# Nanobody variants against a winged helix-turn-helix regulator

The target was a winged helix-turn-helix transcriptional regulator from Rhodobacterales.

Target sequence: MEQSRVLKSLAAMAHDTRLEIVRLLVPRGDDGLCAGEIAQTLEVSASGLSFHLSQLEHAGLLTSRKESRHVIYAADRAALGGVISYLLNDCCAGAADVSGCIMPSAKTR

Starting nanobody sequence: QLQLVESGGGLVQAGGSMRLSCAASRNVDVLAMGWHRQAPGKQRELVAEIHDYGPRYADSVKGRFTISRDNTKNTVYLQMNSLKVEDTAVYYCAAVVKETDETYWGQGTQVTVSS

Computed backbone of the complex, before any changes:
Amino acid sequence: MEQSRVLKSLAAMAHDTRLEIVRLLVPRGDDGLCAGEIAQTLEVSASGLSFHLSQLEHAGLLTSRKESRHVIYAADRAALGGVISYLLNDCCAGAADVSGCIMPSAKTR
Amino acid sequence: QLQLVESGGGLVQAGGSMRLSCAASRNVDVLAMGWHRQAPGKQRELVAEIHDYGPRYADSVKGRFTISRDNTKNTVYLQMNSLKVEDTAVYYCAAVVKETDETYWGQGTQVTVSS
């Protein structure tokens, strides 16, 4: 993943509400949620949420689809994984002693 | 295209009351309707918003302002009590359409609170 794409994603997540949106949507996978459900869960205004969802989608961290009369938002988990992978590779650049760069699923291997 | 028609603004003395109304031009399924305001030289800020889960208010207006929606959900009202000079602003109606999550804005109505 290119640095410019990583920078856009990090800039989009650098906000309390937008980070909360990502944390809410990642575990829901492709099912996602509509804006009303997100606004209710996070206790934020719907008009303010509209801007945050647009920012995250523009940065490639969310996808959206229309179902009936609703727009459903889902986290792009591959895009998020790409950002994390870039940070680990650039930050940890093959240094074996960088234990602070945690990779739990690959701990022993 | 959705149009929002505001009414009820004007001049009022501090401590007074005023009621704003906003009607959508057509029957559309809205996620939320509400009010934002913009004072001279300041950024537009949320005042109050109502959706199916209830109302939300800016801290500066809690206890003084009440938002409500009629039974058809096409019209929203803002009752403003105990008005302060600091409430002087252009008040904009906003509606968020469920189908698109887009926000539509009214033309704005001036509220002026004199001391």
């Amino acid at each position: 993943m290119e640095q410019s794409r990583v920078l856009k994603s990090l800039a989009a997540m650098a906000h309390d509400t937008r980070l909360e949106i990502v944390r809410l949507l990642v575990p829901r996978g492709d099912d996602g949620l509509c804006a009303g459900e997100i606004a209710q869960t996070l206790e934020v205004s719907a008009s303010g949420l509209s801007f945050h969802l647009s920012q995250l989608e523009h940065a490639g961290l969310l996808t959206s689809r229309k179902e009936s009369r609703h727009v459903i938002y889902a986290a792009d988990r591959a895009a998020l994984g790409g950002v994390i992978s870039y940070l680990l590779n650039d930050c940890c650049a093959g240094a074996a002693d960088v234990s602070g760069c945690i990779m739990p699923s690959a701990k022993t291997r | 295209q959705l149009q929002l028609v505001e009414s009820g603004g004007g001049l009022v003395q501090a401590g007074g009351s005023m009621r704003l109304s906003c009607a959508a031009s057509r029957n559309v399924d809205v996620l939320a309707m509400g009010w934002h305001r913009q004072a001279p030289g300041k950024q537009r800020e949320l005042v109050a918003e109502i959706h199916d889960y209830g109302p939300r208010y800016a801290d500066s207006v809690k206890g003084r302002f009440t938002i409500s929606r009629d039974n058809t959900k096409n019209t929203v009202y803002l009752q403003m009590n105990s008005l302060k000079v600091e409430d002087t602003a252009v008040y904009y109606c906003a509606a968020v359409v469920k189908e698109t999550d887009e926000t539509y804005w009214g033309q704005g109505t001036q509220v002026t609170v004199s001391s």

Every structure and binding outcome described here was computed rather than measured.

## Y53W

Y53W enlarged the binder's Tyr53 in CDR2, whose contacts were unknown because the starting design could not be placed reliably on the target. The prediction classified the edit as strongly affinity-enhancing, and the variant became the reference, the best design so far and the basis for further edits.

Trp53 lay against the target's helical residues Gly36, Ala39 and Gln40. Glycine and alanine leave a helix surface exposed, which probably suited the broad indole ring.

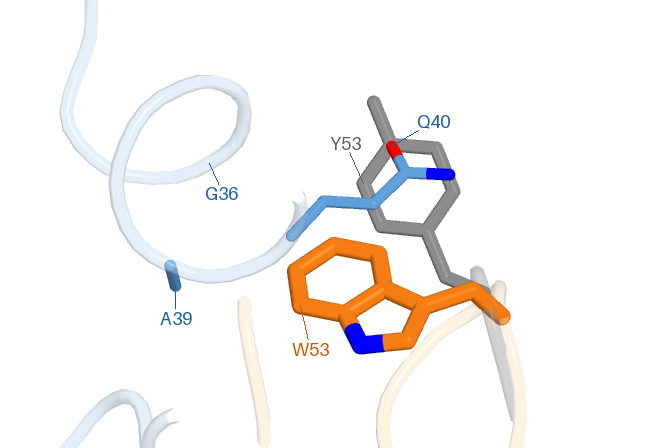
Y53W beside target Gly36, Ala39 and Gln40, with the old side chain gray, the new one orange and target residues blue. Throughout, dashed lines are the polar contacts of just the one model drawn; only those that persist from model to model count as bonds in the text.

## E49K

E49K reversed the charge of Glu49 in CDR2, which touched target Ser45 and Ala46 and hydrogen-bonded to Ser47 and the backbone of Ala46 and Ser47. Following the edit, the complex was predicted to be far less stable.

No reliable pose emerged. A carboxylate can accept hydrogen bonds from backbone amides at the start of a helix, a role lysine presumably could not fill.

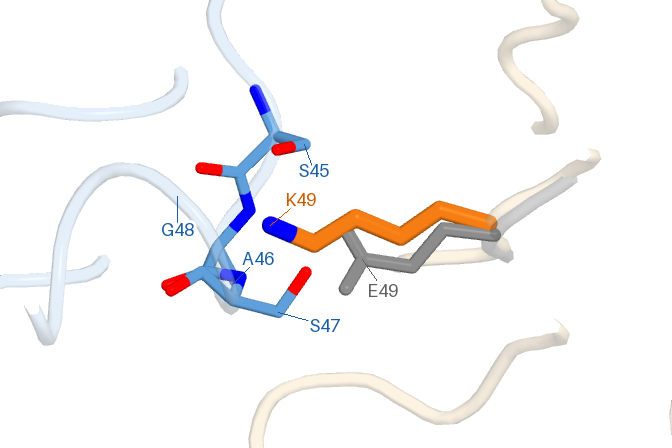
E49K overlaid on the reference pose, with target Ser45, Ala46, Ser47 and Gly48.

## K98E

Lys98 in CDR3 only grazed target Arg69, His70 and Val71. With K98E in place, the binder was predicted to bind about equally well, and the edit was not kept.

Glu98 formed a salt bridge with Arg69 and a hydrogen bond to His70, while contacts elsewhere shifted. The cost of taking charged groups out of water may have offset these gains.

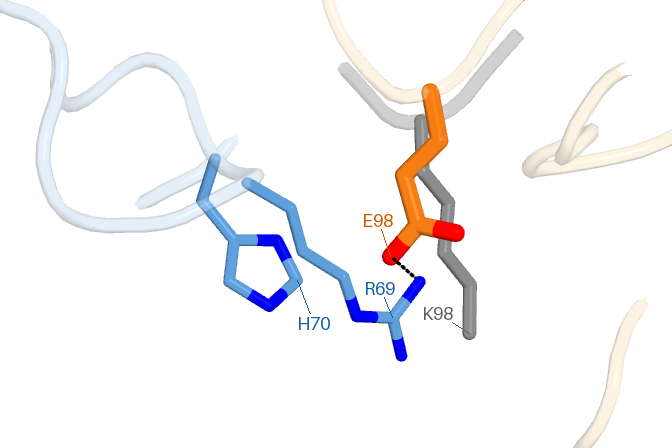
K98E with target Arg69 and His70.

## W53F

W53F put a smaller ring in place of the binder's Trp53, which covered target Gly36, Ala39 and Gln40. The variant showed much poorer predicted binding.

Its placement was uncertain. Aromatic character alone was apparently insufficient, since neither phenylalanine nor the original tyrosine matched tryptophan.

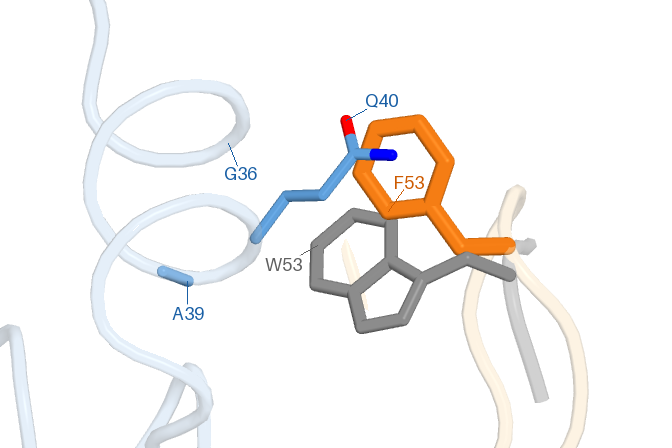
W53F with target Gly36, Ala39 and Gln40.

## R56W

Arg56 in CDR2 hydrogen-bonded to the backbone of target Glu43 and rested against Val44 and Ser45. The R56W variant was expected to bind more weakly than the reference.

Trp56 merely brushed Glu43. The binder's Leu46 gained contact with target Ser45, but its His51 lost a hydrogen bond to target Ala46. The rigid indole may have been too bulky to settle along this loop.

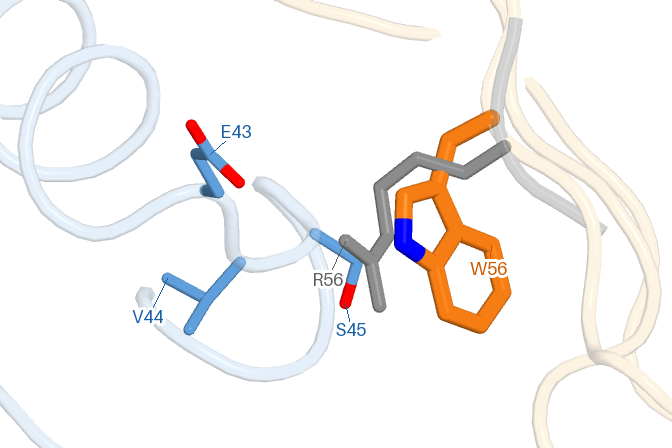
R56W with target Glu43, Val44 and Ser45.

## W53S

W53S removed the binder's ring from target Gly36, Ala39 and Gln40. Its computed classification was strongly affinity-reducing.

The model found no dependable binding mode. Serine was probably too small and polar to cover the helix, and Trp53 stayed.

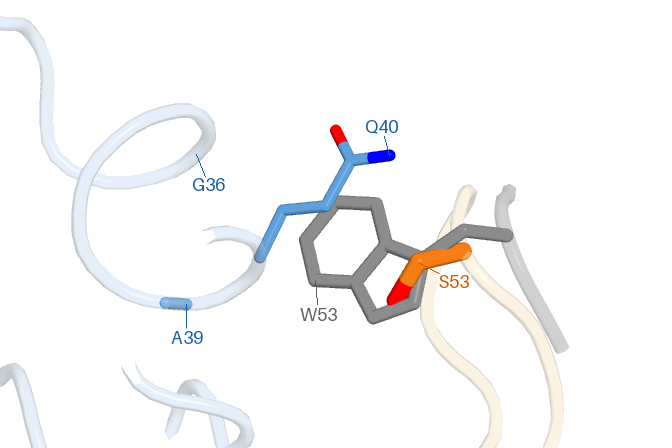
W53S overlaid on the reference pose, with target Gly36, Ala39 and Gln40.

## T100L

Thr100 in CDR3 made only glancing contact with target Val71. Following T100L, the modelled complex was far less stable.

The variant had no reliable pose, and the slight original contact did not explain so large a loss. Threonine may have helped shape CDR3.

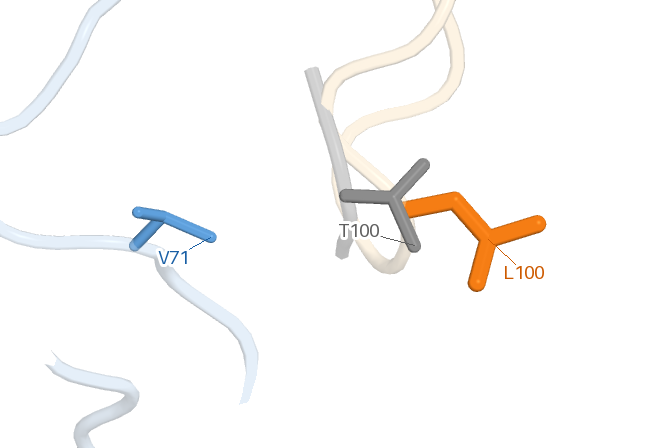
T100L overlaid on the reference pose, with target Val71.

## R56L

R56L replaced the binder's Arg56, which lay along target Glu43, Val44 and Ser45. With leucine in place, predicted binding was about the same, and the reference kept arginine.

Leu56 still touched Val44 and Ser45 but lacked the bond to Glu43, suggesting that this bond was dispensable. Elsewhere, the binder's Leu46 reached target Ser45, while its Trp53 lost contact with target Gly36 and Ala39.

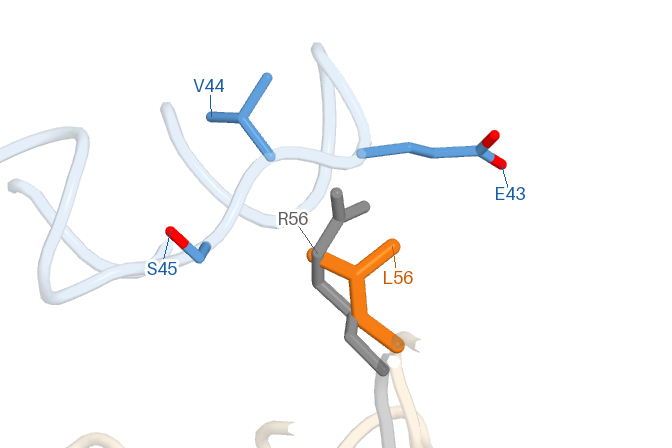
R56L with target Glu43, Val44 and Ser45.

## L31M

Leu31 in CDR1 sat against target Ala35, Gly36 and Ala46. The L31M variant showed poorer computed binding.

Met31 kept Ala35 and Gly36 but lost Ala46, and the binder's His51 and Arg56 also gave up contacts. Branched leucine perhaps bridged these helical surfaces better than flexible methionine.

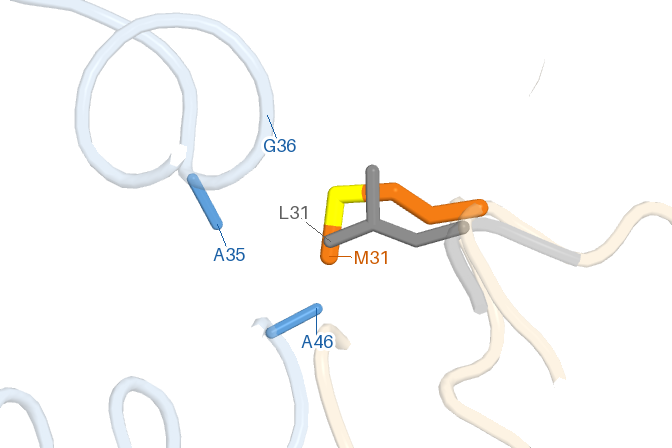
L31M with target Ala35, Gly36 and Ala46.

## D101V

Asp101 in CDR3 touched and hydrogen-bonded to target Tyr73, while its backbone bonded to target Ser50. The D101V variant was expected to bind more strongly than the reference and replaced it, now carrying Y53W/D101V.

Val101 kept the backbone bond and nestled among target Ala35, Ser50, Val71 and Tyr73. Covering this largely nonpolar patch apparently outweighed losing the bond to Tyr73 and the one from binder His51 to target Ala46.

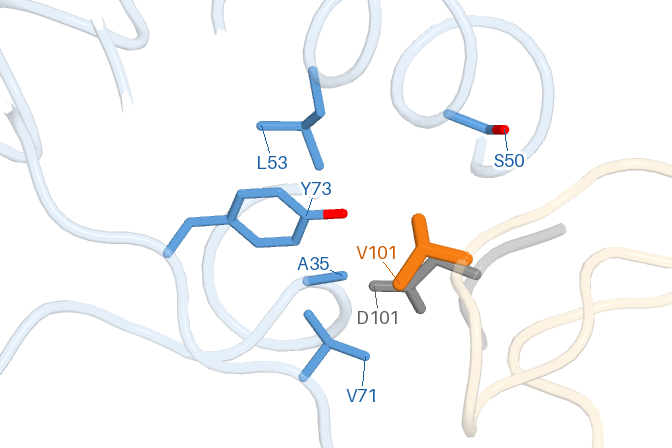
D101V with target Ala35, Ser50, Leu53, Val71 and Tyr73.

## V96F

V96F enlarged Val96 in CDR3, which fitted against target Ala46 and Ser47. The prediction classed it as strongly affinity-reducing.

The variant could not be positioned with confidence. There was probably too little room for a ring so close to the helix.

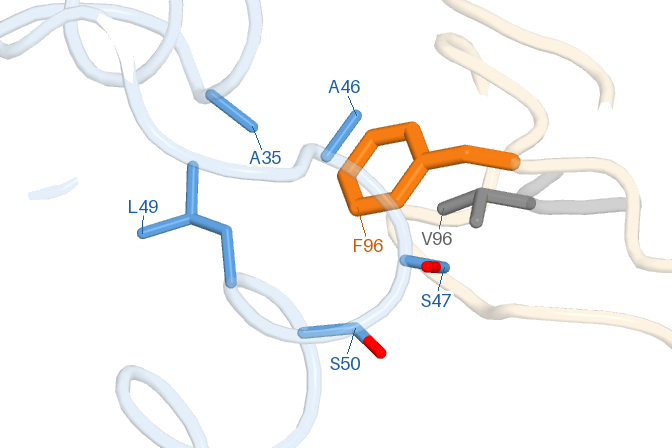
V96F with target Ala35, Ala46, Ser47, Leu49 and Ser50.

## E49S

In the updated reference, the binder's Glu49 touched target Ser45 and Ala46 and hydrogen-bonded to the Ala46 backbone. Following E49S, the complex was predicted to be much less stable.

No convincing pose remained. Serine can form hydrogen bonds, but likely lacked the reach and charge needed here.

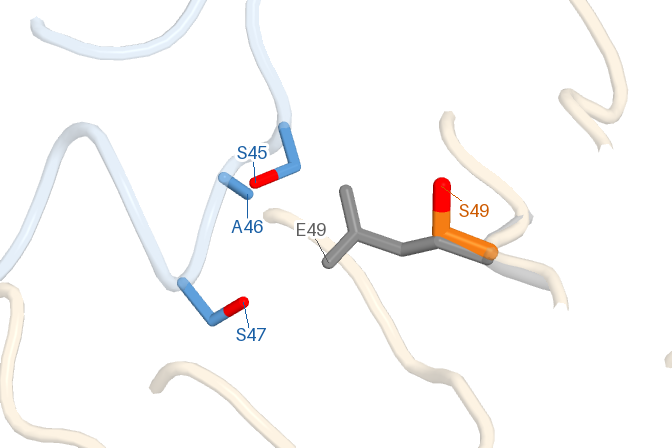
E49S overlaid on the reference pose, with target Ser45, Ala46 and Ser47.

## V96Y

V96Y placed a phenol ring where the binder's Val96 met target Ala46 and Ser47. With this edit, the binder was predicted to bind far worse.

Tyr96 retained only Ala46, and the binder's Val101 lost both its contact with target Ala35 and its backbone bond to Ser50. As with phenylalanine, bulk seemed the problem, here apparently displacing another part of CDR3.

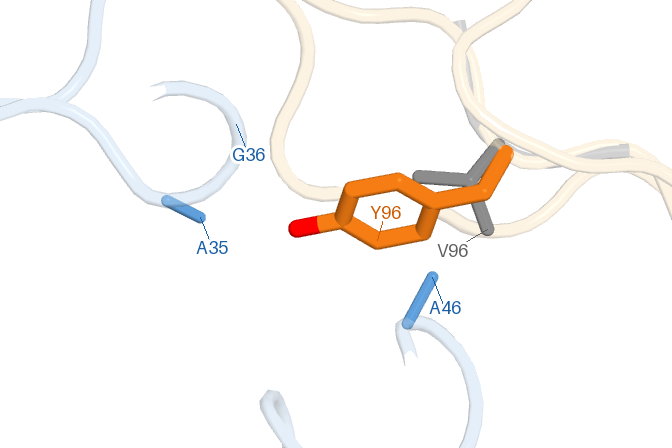
V96Y with target Ala35, Gly36 and Ala46, the reference binder overlaid on the variant's pose.

## E49K

E49K was now made in the Y53W/D101V reference, where Glu49 lay against target Ser45 and bonded to the Ala46 backbone. The variant showed far poorer predicted binding.

Again there was no trustworthy pose. The added packing from the binder's Val101 evidently could not compensate for reversing this charge.

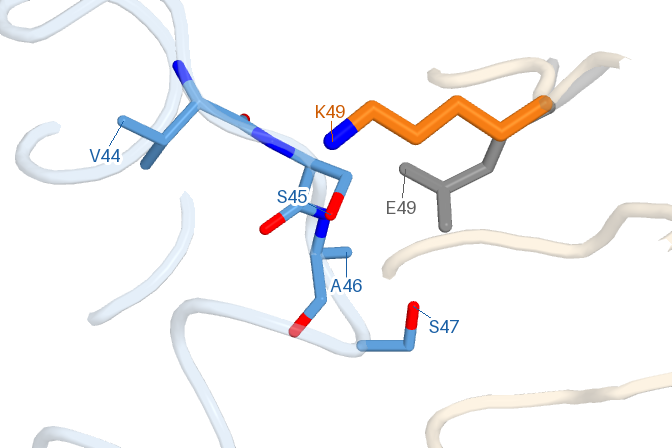
E49K overlaid on the reference pose, with target Val44, Ser45, Ala46 and Ser47.

## H51K

His51 in CDR2 now only skimmed target Ala46. The H51K variant was expected to bind much more weakly than the reference.

Lys51 made no consistent contact with the target. Losing so faint a contact hardly explained the result, but a charge beside a nonpolar surface may have been costly.

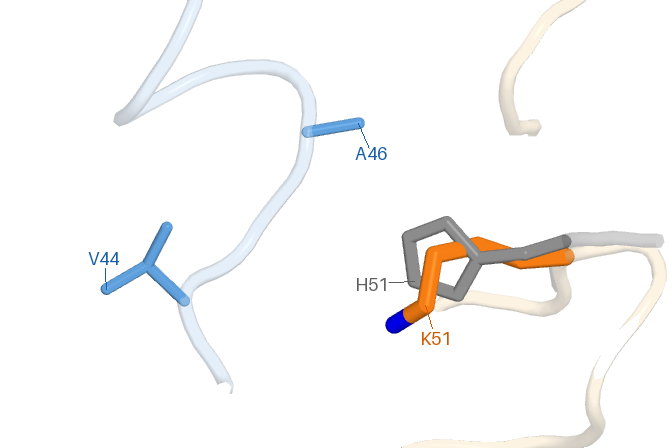
H51K with target Val44 and Ala46.

## V101A

V101A trimmed the binder's Val101, which contacted target Ala35, Ser50, Val71 and Tyr73. It was computed to be strongly affinity-reducing.

The pose became uncertain. Although nonpolar, alanine was probably too short to fill the patch.

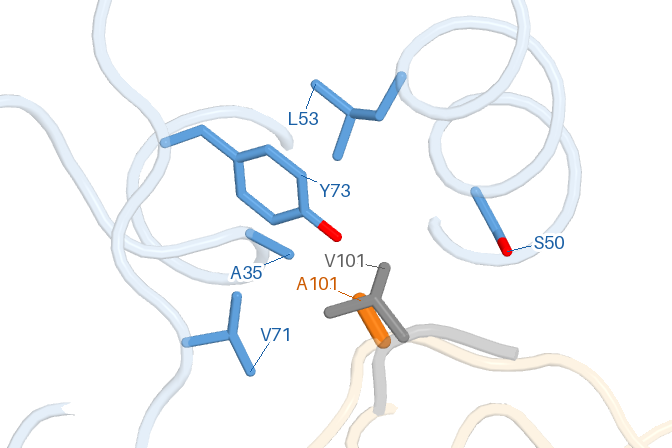
V101A with target Ala35, Ser50, Leu53, Val71 and Tyr73.

## R56H

The binder's Arg56 bonded to the backbone of target Glu43 and touched Val44. Following R56H, the modelled complex was about equally stable, and the reference was unchanged.

His56 had no persistent target contact. Arginine's contacts therefore seemed to add little, suggesting that the earlier tryptophan had actively interfered.

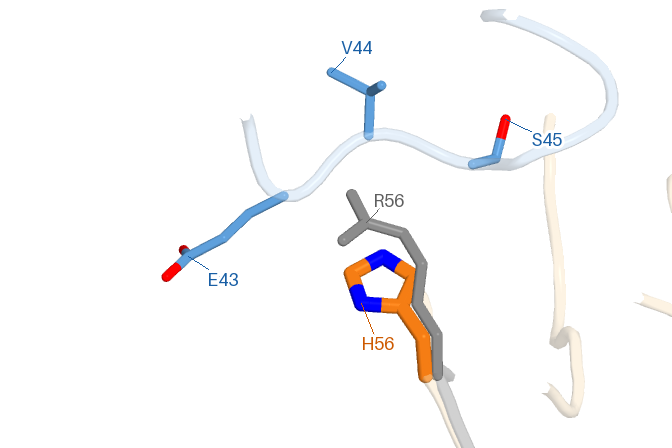
R56H with target Glu43, Val44 and Ser45.

## V101Q

V101Q introduced an amide where the binder's Val101 met target Ala35, Ser50, Val71 and Tyr73. With glutamine in place, the binder was predicted to bind far worse.

No reliable arrangement was found. Glutamine was likely too long and polar for a site that suited compact valine.

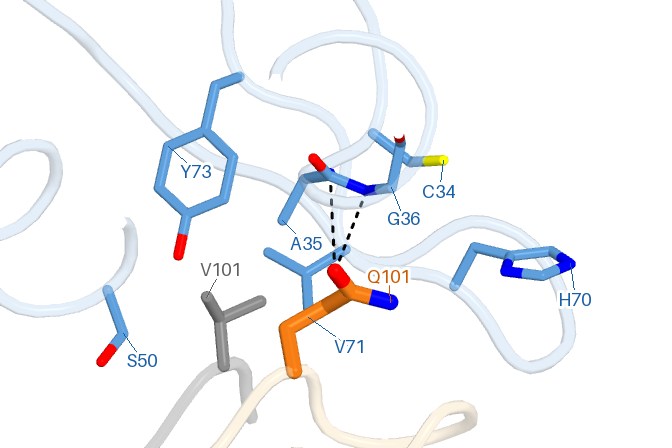
V101Q with nearby target residues including Ala35, Ser50, Val71 and Tyr73.

## H51F

H51F replaced the binder's His51, in marginal contact with target Ala46, with a nonpolar ring. The variant showed far better predicted binding and became the reference.

Phe51 pressed against target Ala39 and Ala46, and the hydrogen bond from the binder's Arg56 moved from the backbone of target Glu43 to that of Ala39. The phenyl ring probably buried the alanine methyl groups better than polar histidine or charged lysine could.

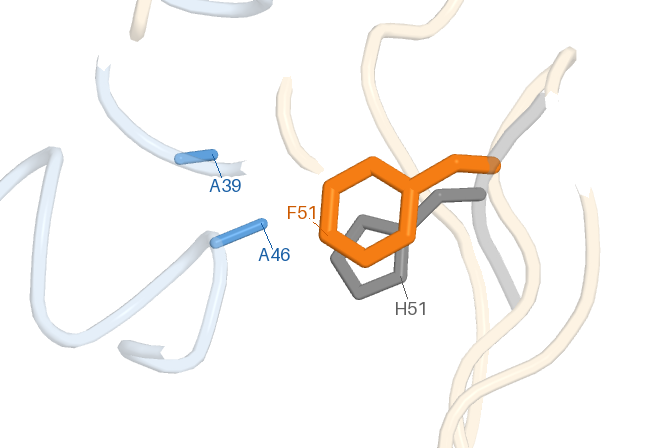
H51F with target Ala39 and Ala46.

## Y53W/D101V/H51F

The best design overall carried Y53W/D101V/H51F and was predicted to bind far better than the start, with a confidently modelled interface.

Final sequence: QLQLVESGGGLVQAGGSMRLSCAASRNVDVLAMGWHRQAPGKQRELVAEIFDWGPRYADSVKGRFTISRDNTKNTVYLQMNSLKVEDTAVYYCAAVVKETVETYWGQGTQVTVSS

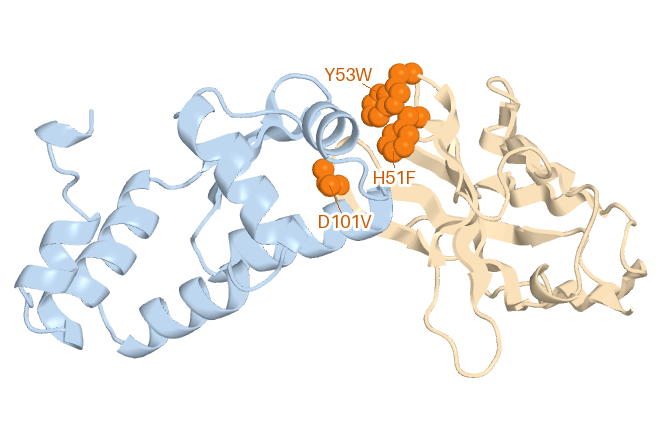
The final complex, with the target pale blue, the binder pale orange and the side chains changed by Y53W/D101V/H51F as orange spheres.

## What the target wanted from a binder

The predictions favored nonpolar side chains of well-matched size. In CDR2, these were Phe51 over target Ala39 and Ala46, and Trp53 against target Gln40. Branched aliphatic residues served elsewhere: binder Leu31 on target Ala35 and Ala46, binder Val96 on target Ala46 and Ser47, and binder Val101 in the patch around target Val71 and Tyr73.

Among polar residues, they favored the binder's Glu49, bonded to the target's Ala46 backbone, and preferred threonine to leucine at position 100. The binder's Glu99 formed salt bridges with target Lys66 and Arg69, and its His36, Leu46, Thr103 and Trp105 lined target Ser45, Ser47 and Ser50, although no variant tested their importance. Binder positions 56 and 98 tolerated some change without benefit.

The predictions argued against smaller residues at binder position 53, lysine or serine at 49, lysine at 51, rings at 96, alanine or glutamine at 101, methionine at 31 and tryptophan at 56.